# Mutating a nanobody against a DUF3077 protein

The target was a DUF3077 domain-containing protein from Pasteurellaceae, or possibly one domain of it.

Target sequence: MTNQIPTHCALSLKNTGKLNSAIERAKAILTLIRNDGADSENLENGAFYTSEDVIRTALGVASDLLEQAEQSSKVDFYLTREGKGNE

Starting nanobody, numbered sequentially along the chain: EVQLVESGGGLVQPGGSLRLSCAASGSISSILLMAWYRQAPGKGRELVAGITSFGGAGYADSVKGRFTISRDNAKNTLYLQMNSLRPEDTAVYYCAFSKIFLMSEETVDYWGQGTLVTVSS

Predicted structure:
């Protein structure tokens, strides 16, 4: 057969699922934080109902989930003949 | 509309280094996958490296360990650091952006105009 060259890269179905799950979970945490105290009668800037320590921990979890998303977003390369790209 | 402009190509000796840049104008919020292709005279267009908007990267075996793809989200700029260059790396290098997690000549949404890299003594 002819020499093959890399013509495609893609995120696998499995890794797409991991990426989407990590993003959904991070968004859920960030939504809870952003809405914490948003309709509060307390008008101080940056006020949360939830304690600062819990907020910092939740932000750490969201950060870890975003790192998981990055790791799951690594692409795979595929070879084809003559660059036809029928995959 | 998005326009991609490559820069950083030139003439370099074997073993040398170059850094290619691909500056994007316009909104790239819908872009999920960015890549560098190259095409040598008389050959097909070959995928060199790809990176997702989430930072995950992949490389062709022919450049692995020598080339590094990276992106600066704040500057909307894609980079290709090319080290230990060989005559076989001589080609026109193109950046390409796709709105889906599949990069191929048929799925590319935006192409750059290309920048020539020549590796010769």
């Amino acid at each position: 057969m002819t020499n093959q060259i890399p013509t495609h890269c893609a995120l696998s179905l499995k890794n797409t699922g991991k990426l989407n799950s990590a993003i959904e979970r991070a968004k859920a945490i960030l939504t809870l934080i952003r809405n914490d105290g948003a309709d509060s009668e307390n008008l101080e800037n940056g006020a949360f109902y939830t304690s600062e320590d819990v907020i910092r921990t939740a932000l750490g979890v969201a950060s870890d989930l975003l790192e998981q998303a990055e790791q799951s977003s690594k692409v795979d390369f595929y070879l084809t003949r003559e660059g036809k790209g029928n995959e | 509309e998005v326009q991609l402009v490559e820069s950083g190509g030139g003439l370099v000796q074997p073993g040398g280094s170059l850094r290619l840049s691909c500056a994007a104008s316009g909104s790239i919020s819908s872009i999920l996958l960015m890549a560098w292709y190259r095409q040598a005279p008389g050959k097909g267009r070959e995928l060199v490296a790809g990176i997702t908007s989430f930072g995950g990267a992949g490389y062709a075996d022919s450049v692995k360990g020598r080339f590094t793809i990276s992106r600066d989200n704040a500057k909307n700029t894609l980079y290709l650091q090319m080290n230990s260059l060989r005559p076989e790396d001589t080609a026109v290098y193109y950046c390409a952006f796709s709105k889906i997690f599949l990069m191929s000549e048929e799925t590319v949404d935006y192409w750059g105009q290309g920048t020539l890299v020549t590796v010769s003594s």

All structures and binding effects here came from computation, and none was measured.

## 1. p.Gly56Asn and p.Tyr59Trp

With p.Gly56Asn and p.Tyr59Trp, both in CDR2, predicted binding fell sharply. The backbone of Gly56 had hydrogen-bonded to target Ser73, while Tyr59 only grazed target Phe77. The mutant could not be placed reliably on the target, and either larger side chain might have been responsible.

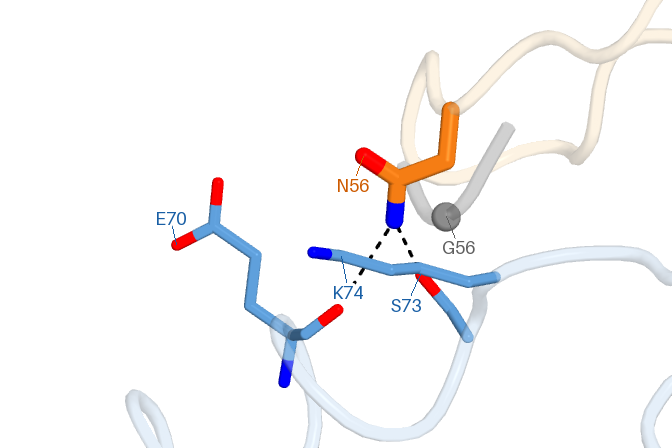
The p.Gly56Asn site with target Glu70, Ser73 and Lys74, showing the old side chain in gray, the new in orange and the target in blue. Dashes in these pictures mark polar contacts in a single prediction; some don't hold up in repeat predictions, and the text doesn't count them.

## 2. p.Thr52Ile and p.Phe101Ile

Next came p.Thr52Ile in CDR2 and p.Phe101Ile in CDR3, and predicted binding worsened. Lacking a hydroxyl, Ile52 traded threonine's hydrogen bonding with target Ser73 for nonpolar contact with Leu11 and Val75. Ile101 kept its backbone hydrogen bond to target Leu11 but no longer reached Leu19. Either loss could have mattered.

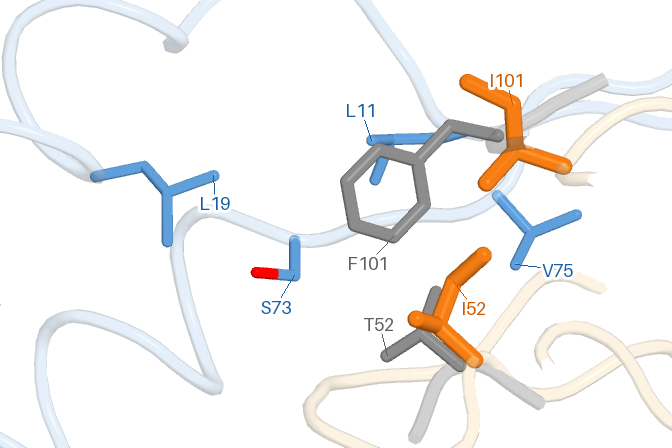
The p.Thr52Ile and p.Phe101Ile sites with target Leu11, Leu19, Ser73 and Val75.

## 3. p.Gly56Ala and p.Gly58Leu

After p.Gly56Ala and p.Gly58Leu, the starting design remained by far the better predicted binder. Gly56 had bonded to target Ser73, and Gly58 had lightly brushed target Val75 and Phe77. No dependable complex emerged, perhaps because CDR2 lacked room for the added side chains.

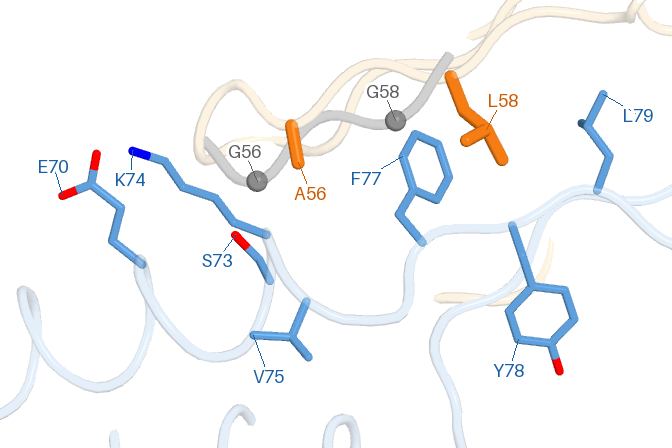
The p.Gly56Ala and p.Gly58Leu sites with target Ser73, Val75 and Phe77.

## 4. p.Leu33Tyr and p.Tyr59Arg

The computed effect of p.Leu33Tyr and p.Tyr59Arg was strongly unfavorable. Leu33 in CDR1 had rested against target Cys9, and Tyr59 had skimmed target Phe77. The mutant's position was uncertain, so the bulkier ring at 33 and the new charge at 59 both remained suspects.

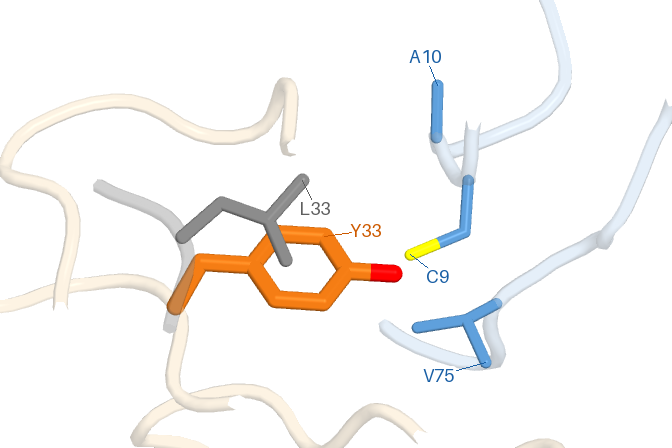
The p.Leu33Tyr site with target Cys9, Ala10 and Val75.

## 5. p.Tyr59Met and p.Phe101Pro

Together, p.Tyr59Met and p.Phe101Pro had a roughly neutral effect on predicted binding and were not kept. Met59 stayed as marginal to target Phe77 as tyrosine had been. Pro101 lost target Leu19 but retained the packing and backbone hydrogen bond with Leu11, presumably through its carbonyl, since proline has no amide hydrogen.

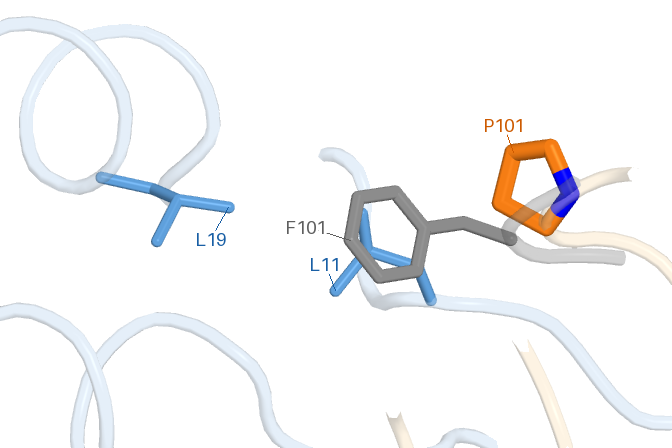
The p.Phe101Pro site with target Leu11 and Leu19.

## 6. p.Ala57Thr and p.Leu102Ile

For p.Ala57Thr and p.Leu102Ile, the prediction was improved binding, making this mutant the best design so far. Thr57 in CDR2 formed a backbone hydrogen bond with target Val75, which alanine had hardly touched. Ile102 in CDR3 turned a glancing contact with target Ala10 into packing.

Both new residues are beta-branched and favor an extended backbone, which may have suited these target strand regions. Their contributions could not be separated.

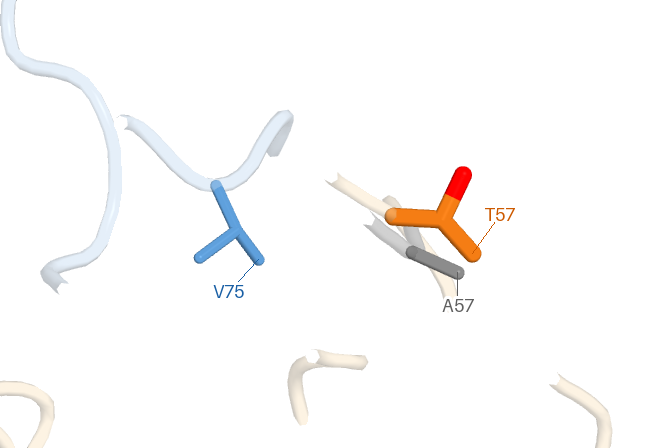
The p.Ala57Thr site with target Val75.

## 7. p.Thr52Arg and p.Phe54Leu

Under p.Thr52Arg and p.Phe54Leu, modelled binding dropped steeply, leaving no trustworthy complex. Thr52 had hydrogen-bonded to target Ser73, and Phe54 in CDR2 had covered the target's helical Leu19, Ile23 and Ser73. Arginine may have been too long, or leucine too small to replace the ring.

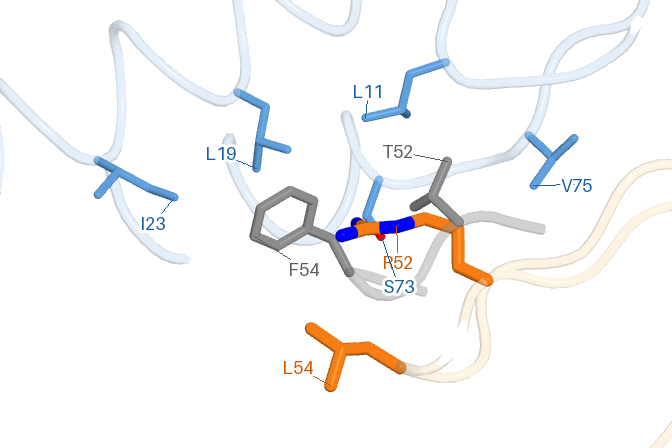
The p.Thr52Arg and p.Phe54Leu sites with target Leu19, Ile23 and Ser73.

## 8. p.Gly58Ser

The next mutation was p.Gly58Ser, and predicted binding improved, so it was carried forward. Where glycine had made only faint contact, serine hydrogen-bonded to the backbone of target Val75 and nestled against Val75 and Phe77. A small hydroxyl side chain apparently fitted the gap.

The nanobody's Thr57 lost its own bond to Val75, while framework Tyr37 regained an earlier one to the backbone of target Thr7.

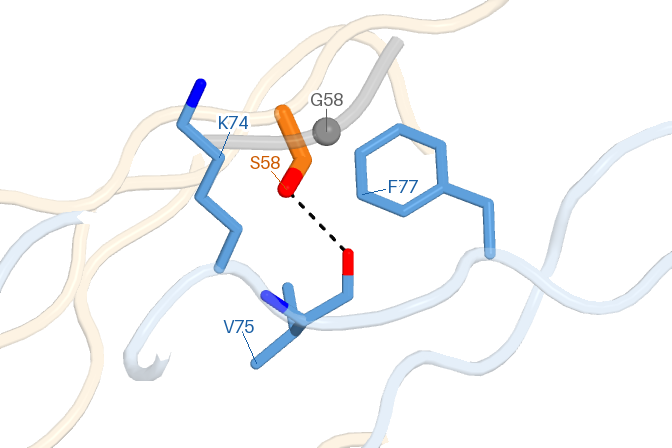
The p.Gly58Ser site with target Lys74, Val75 and Phe77.

## 9. p.Phe101Leu

With p.Phe101Leu, the mutant matched the best design so far in predicted binding and was not adopted. Leucine preserved the backbone hydrogen bond and packing with target Leu11 but fell short of Leu19. As with proline earlier, the ring's extra reach seemed dispensable.

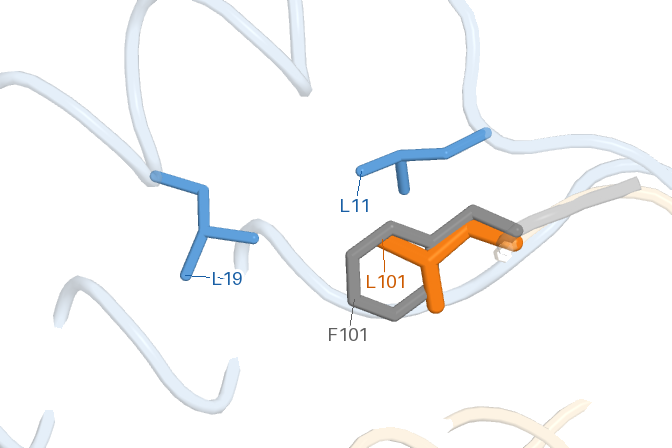
The p.Phe101Leu site with target Leu11 and Leu19.

## 10. p.Thr52Tyr

On its own, p.Thr52Tyr was highly unfavorable for predicted binding, and the mutant had no credible placement. Threonine had hydrogen-bonded to the side chain and backbone of target Ser73. Tyrosine also has a hydroxyl, but carries it beyond a large ring that probably could not fit.

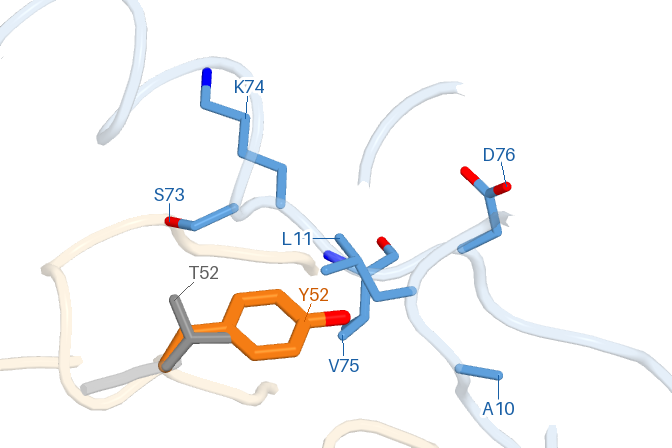
The p.Thr52Tyr mutant laid onto the earlier design's pose, with target Leu11, Ser73 and Val75.

## 11. p.Phe54Met and p.Ser58Tyr

The computed effect of p.Phe54Met and p.Ser58Tyr was strongly negative, with no reliable complex to inspect. The pair removed the ring lying against target Leu19 and Ile23, along with the serine bonded to target Val75. Crowding at 58 was plausible but was not tested separately.

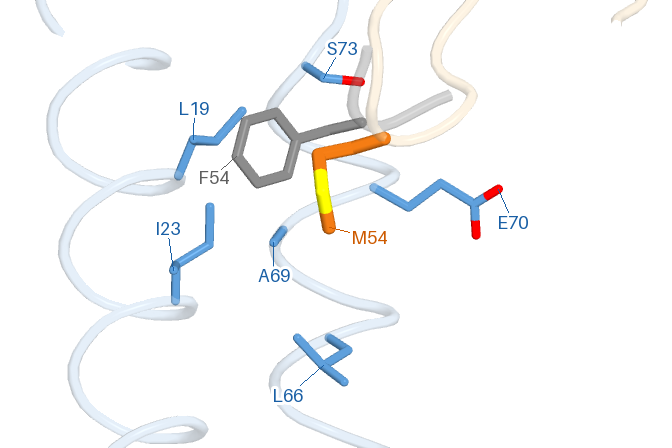
The p.Phe54Met site with target Leu19, Ile23 and Ser73.

## 12. p.Phe54Tyr and p.Gly56Met

For p.Phe54Tyr and p.Gly56Met, the prediction was weaker binding than the best design so far. Tyr54 left the target's hydrophobic Leu19 and Ile23 for Glu70, while still touching Ser73. Met56 lay against target Gln71, Ser73 and Lys74 but lost glycine's backbone hydrogen bond. The new contacts apparently did not repay the losses.

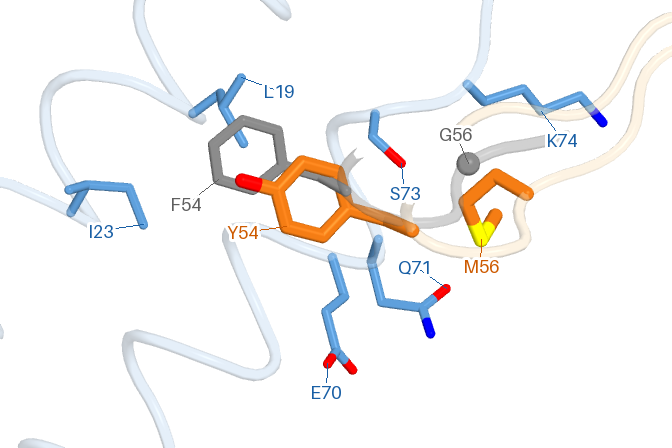
The p.Phe54Tyr and p.Gly56Met sites with target Leu19, Ile23, Glu70 and Ser73.

## 13. p.Thr52Asn and p.Ser58Gly

With p.Thr52Asn and p.Ser58Gly, predicted binding plunged and the mutant's placement was unresolved. The hydroxyls that had bonded to target Ser73 and Val75 were both gone. Earlier designs had formed a complex with Gly58, which cast more suspicion on the asparagine.

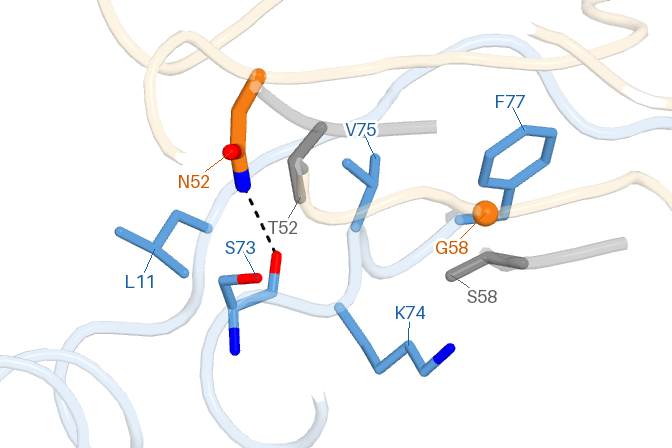
The p.Thr52Asn and p.Ser58Gly sites with target Ser73, Val75 and Phe77.

## 14. p.Thr52Asn

Then p.Thr52Asn was tried alone, and predicted binding worsened greatly, again without a convincing complex. This mutation was therefore enough to account for the previous result. Asparagine can hydrogen-bond, but its wider, flat amide probably could not meet target Ser73 as threonine's hydroxyl had.

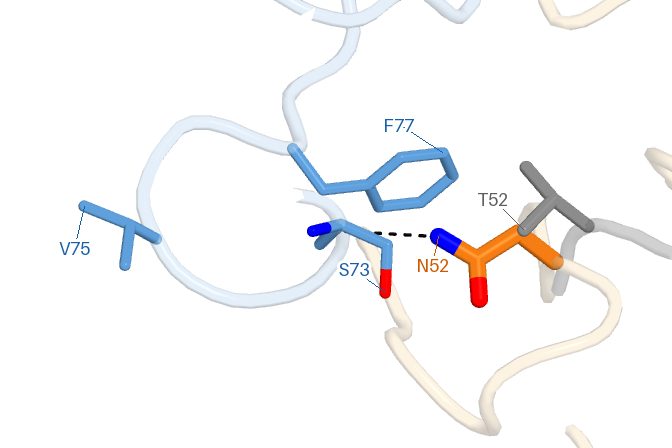
The p.Thr52Asn site with target Ser73, Val75 and Phe77.

## 15. p.Gly50Thr and p.Thr52Ser

The mutant carrying p.Gly50Thr and p.Thr52Ser outperformed the best design so far in predicted binding and replaced it. Thr50 in CDR2 pressed against target Val75 and Phe77, where glycine had only brushed Phe77. Ser52 still hydrogen-bonded to the side chain of target Ser73, though it gave up the packing and the bond to that residue's backbone.

Filling space at 50 while keeping a small hydroxyl at 52 may explain the gain, but neither mutation was tried alone.

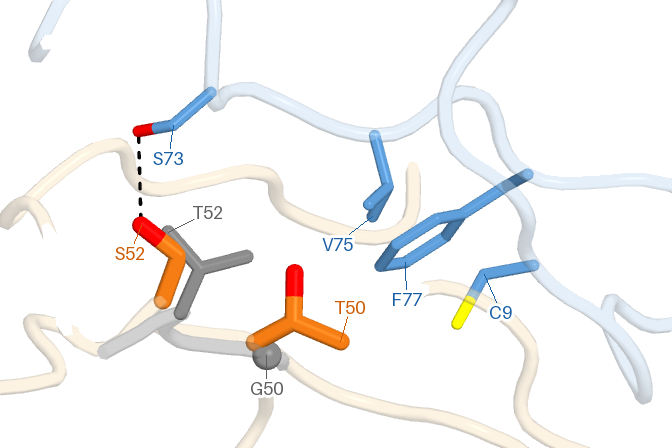
The p.Gly50Thr and p.Thr52Ser sites with target Ser73, Val75 and Phe77.

## 16. p.Ser52Gln

In the prediction, p.Ser52Gln was very unfavorable for binding. Glutamine touched target Ser73 but made no hydrogen bond to it, and the nanobody's Phe54 and Phe101 both lost contact with that residue. The longer side chain seemed to overshoot its partner and disturb its neighbors.

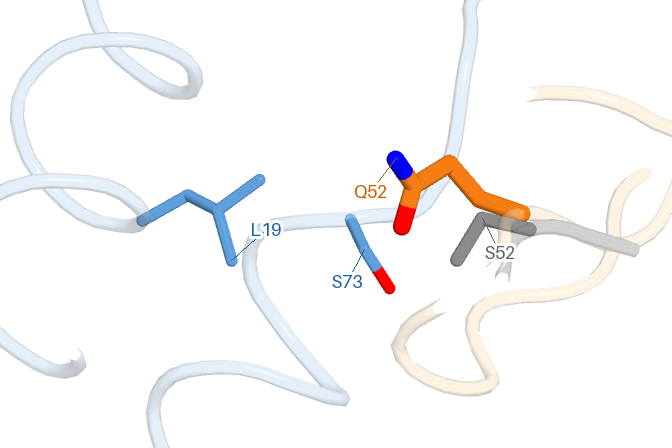
The p.Ser52Gln site with target Leu19 and Ser73.

## 17. p.Gly56Lys

The effect of p.Gly56Lys on modelled binding was negative. Like methionine before it, lysine lay along target Gln71, Ser73 and Lys74 and forfeited the backbone hydrogen bond to Ser73. The nanobody's Thr57 gained a bond to target Lys74, apparently without compensating. Glycine may allow a backbone shape here that other residues adopt poorly.

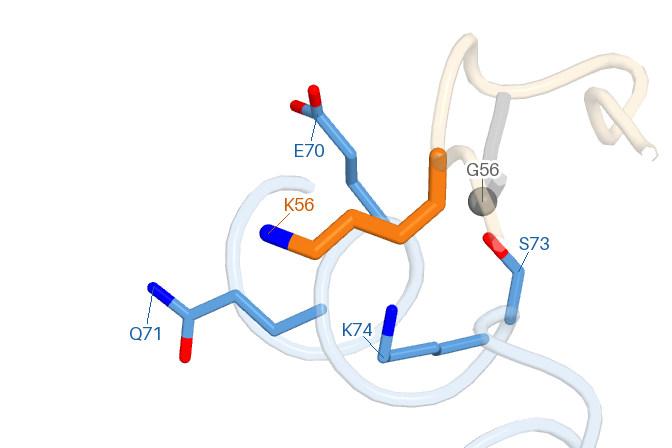
The p.Gly56Lys site with target Gln71, Ser73 and Lys74.

## 18. p.Ile102Tyr

For p.Ile102Tyr, the prediction was essentially unchanged binding, so isoleucine stayed. By now Ile102 only skimmed target Cys9 and Ala10, whereas tyrosine leaned against His8. The added contact brought no clear benefit, suggesting a tolerant position.

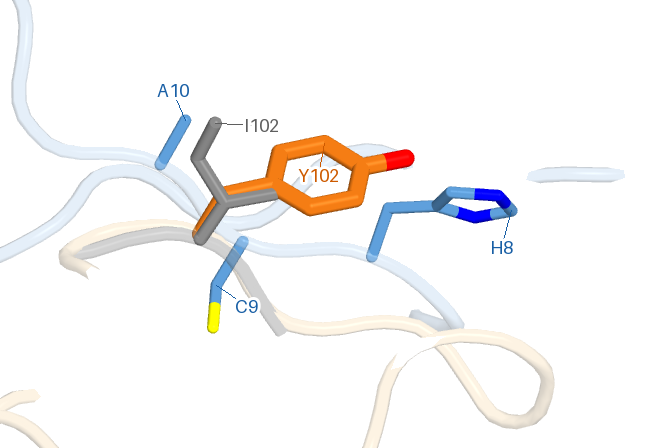
The p.Ile102Tyr site with target His8, Cys9 and Ala10.

## The final design

The best design overall was mutant 15, which carried p.Gly50Thr, p.Thr52Ser, p.Ala57Thr, p.Gly58Ser and p.Leu102Ile. It was predicted to bind far better than the starting nanobody, with a confidently modelled interface.

Final sequence: EVQLVESGGGLVQPGGSLRLSCAASGSISSILLMAWYRQAPGKGRELVATISSFGGTSYADSVKGRFTISRDNAKNTLYLQMNSLRPEDTAVYYCAFSKIFIMSEETVDYWGQGTLVTVSS

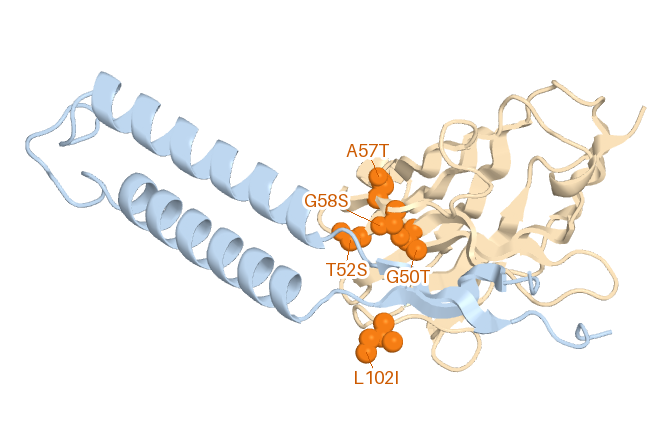
The whole final complex, with the target pale blue, the nanobody pale orange and side chains that differ from the start as orange spheres.

## What this target wants

The predictions favored small, closely fitting CDR2 residues along the target's Ser73 to Phe77 stretch. That meant serine or threonine at 52 and glycine at 56 to hydrogen-bond with Ser73, and serine at 58 to bond with the Val75 backbone. The best design also had Thr50 against target Val75 and Phe77, and Phe54 over target Leu19 and Ile23, although neither position was varied alone.

The target's N-terminal stretch was held largely through backbone hydrogen bonds, from the nanobody's Leu47 to Pro6, Met103 to Cys9 and Phe101 to Leu11. Position 101 accepted smaller nonpolar residues, and 102 accepted an aromatic ring.

The predictions argued most strongly against anything larger than threonine at 52, and also against replacing Gly56. Bulky residues at 58 looked risky too, though they appeared only alongside other mutations. Extra contacts were a poor trade whenever they cost a hydrogen bond to target Ser73's side chain.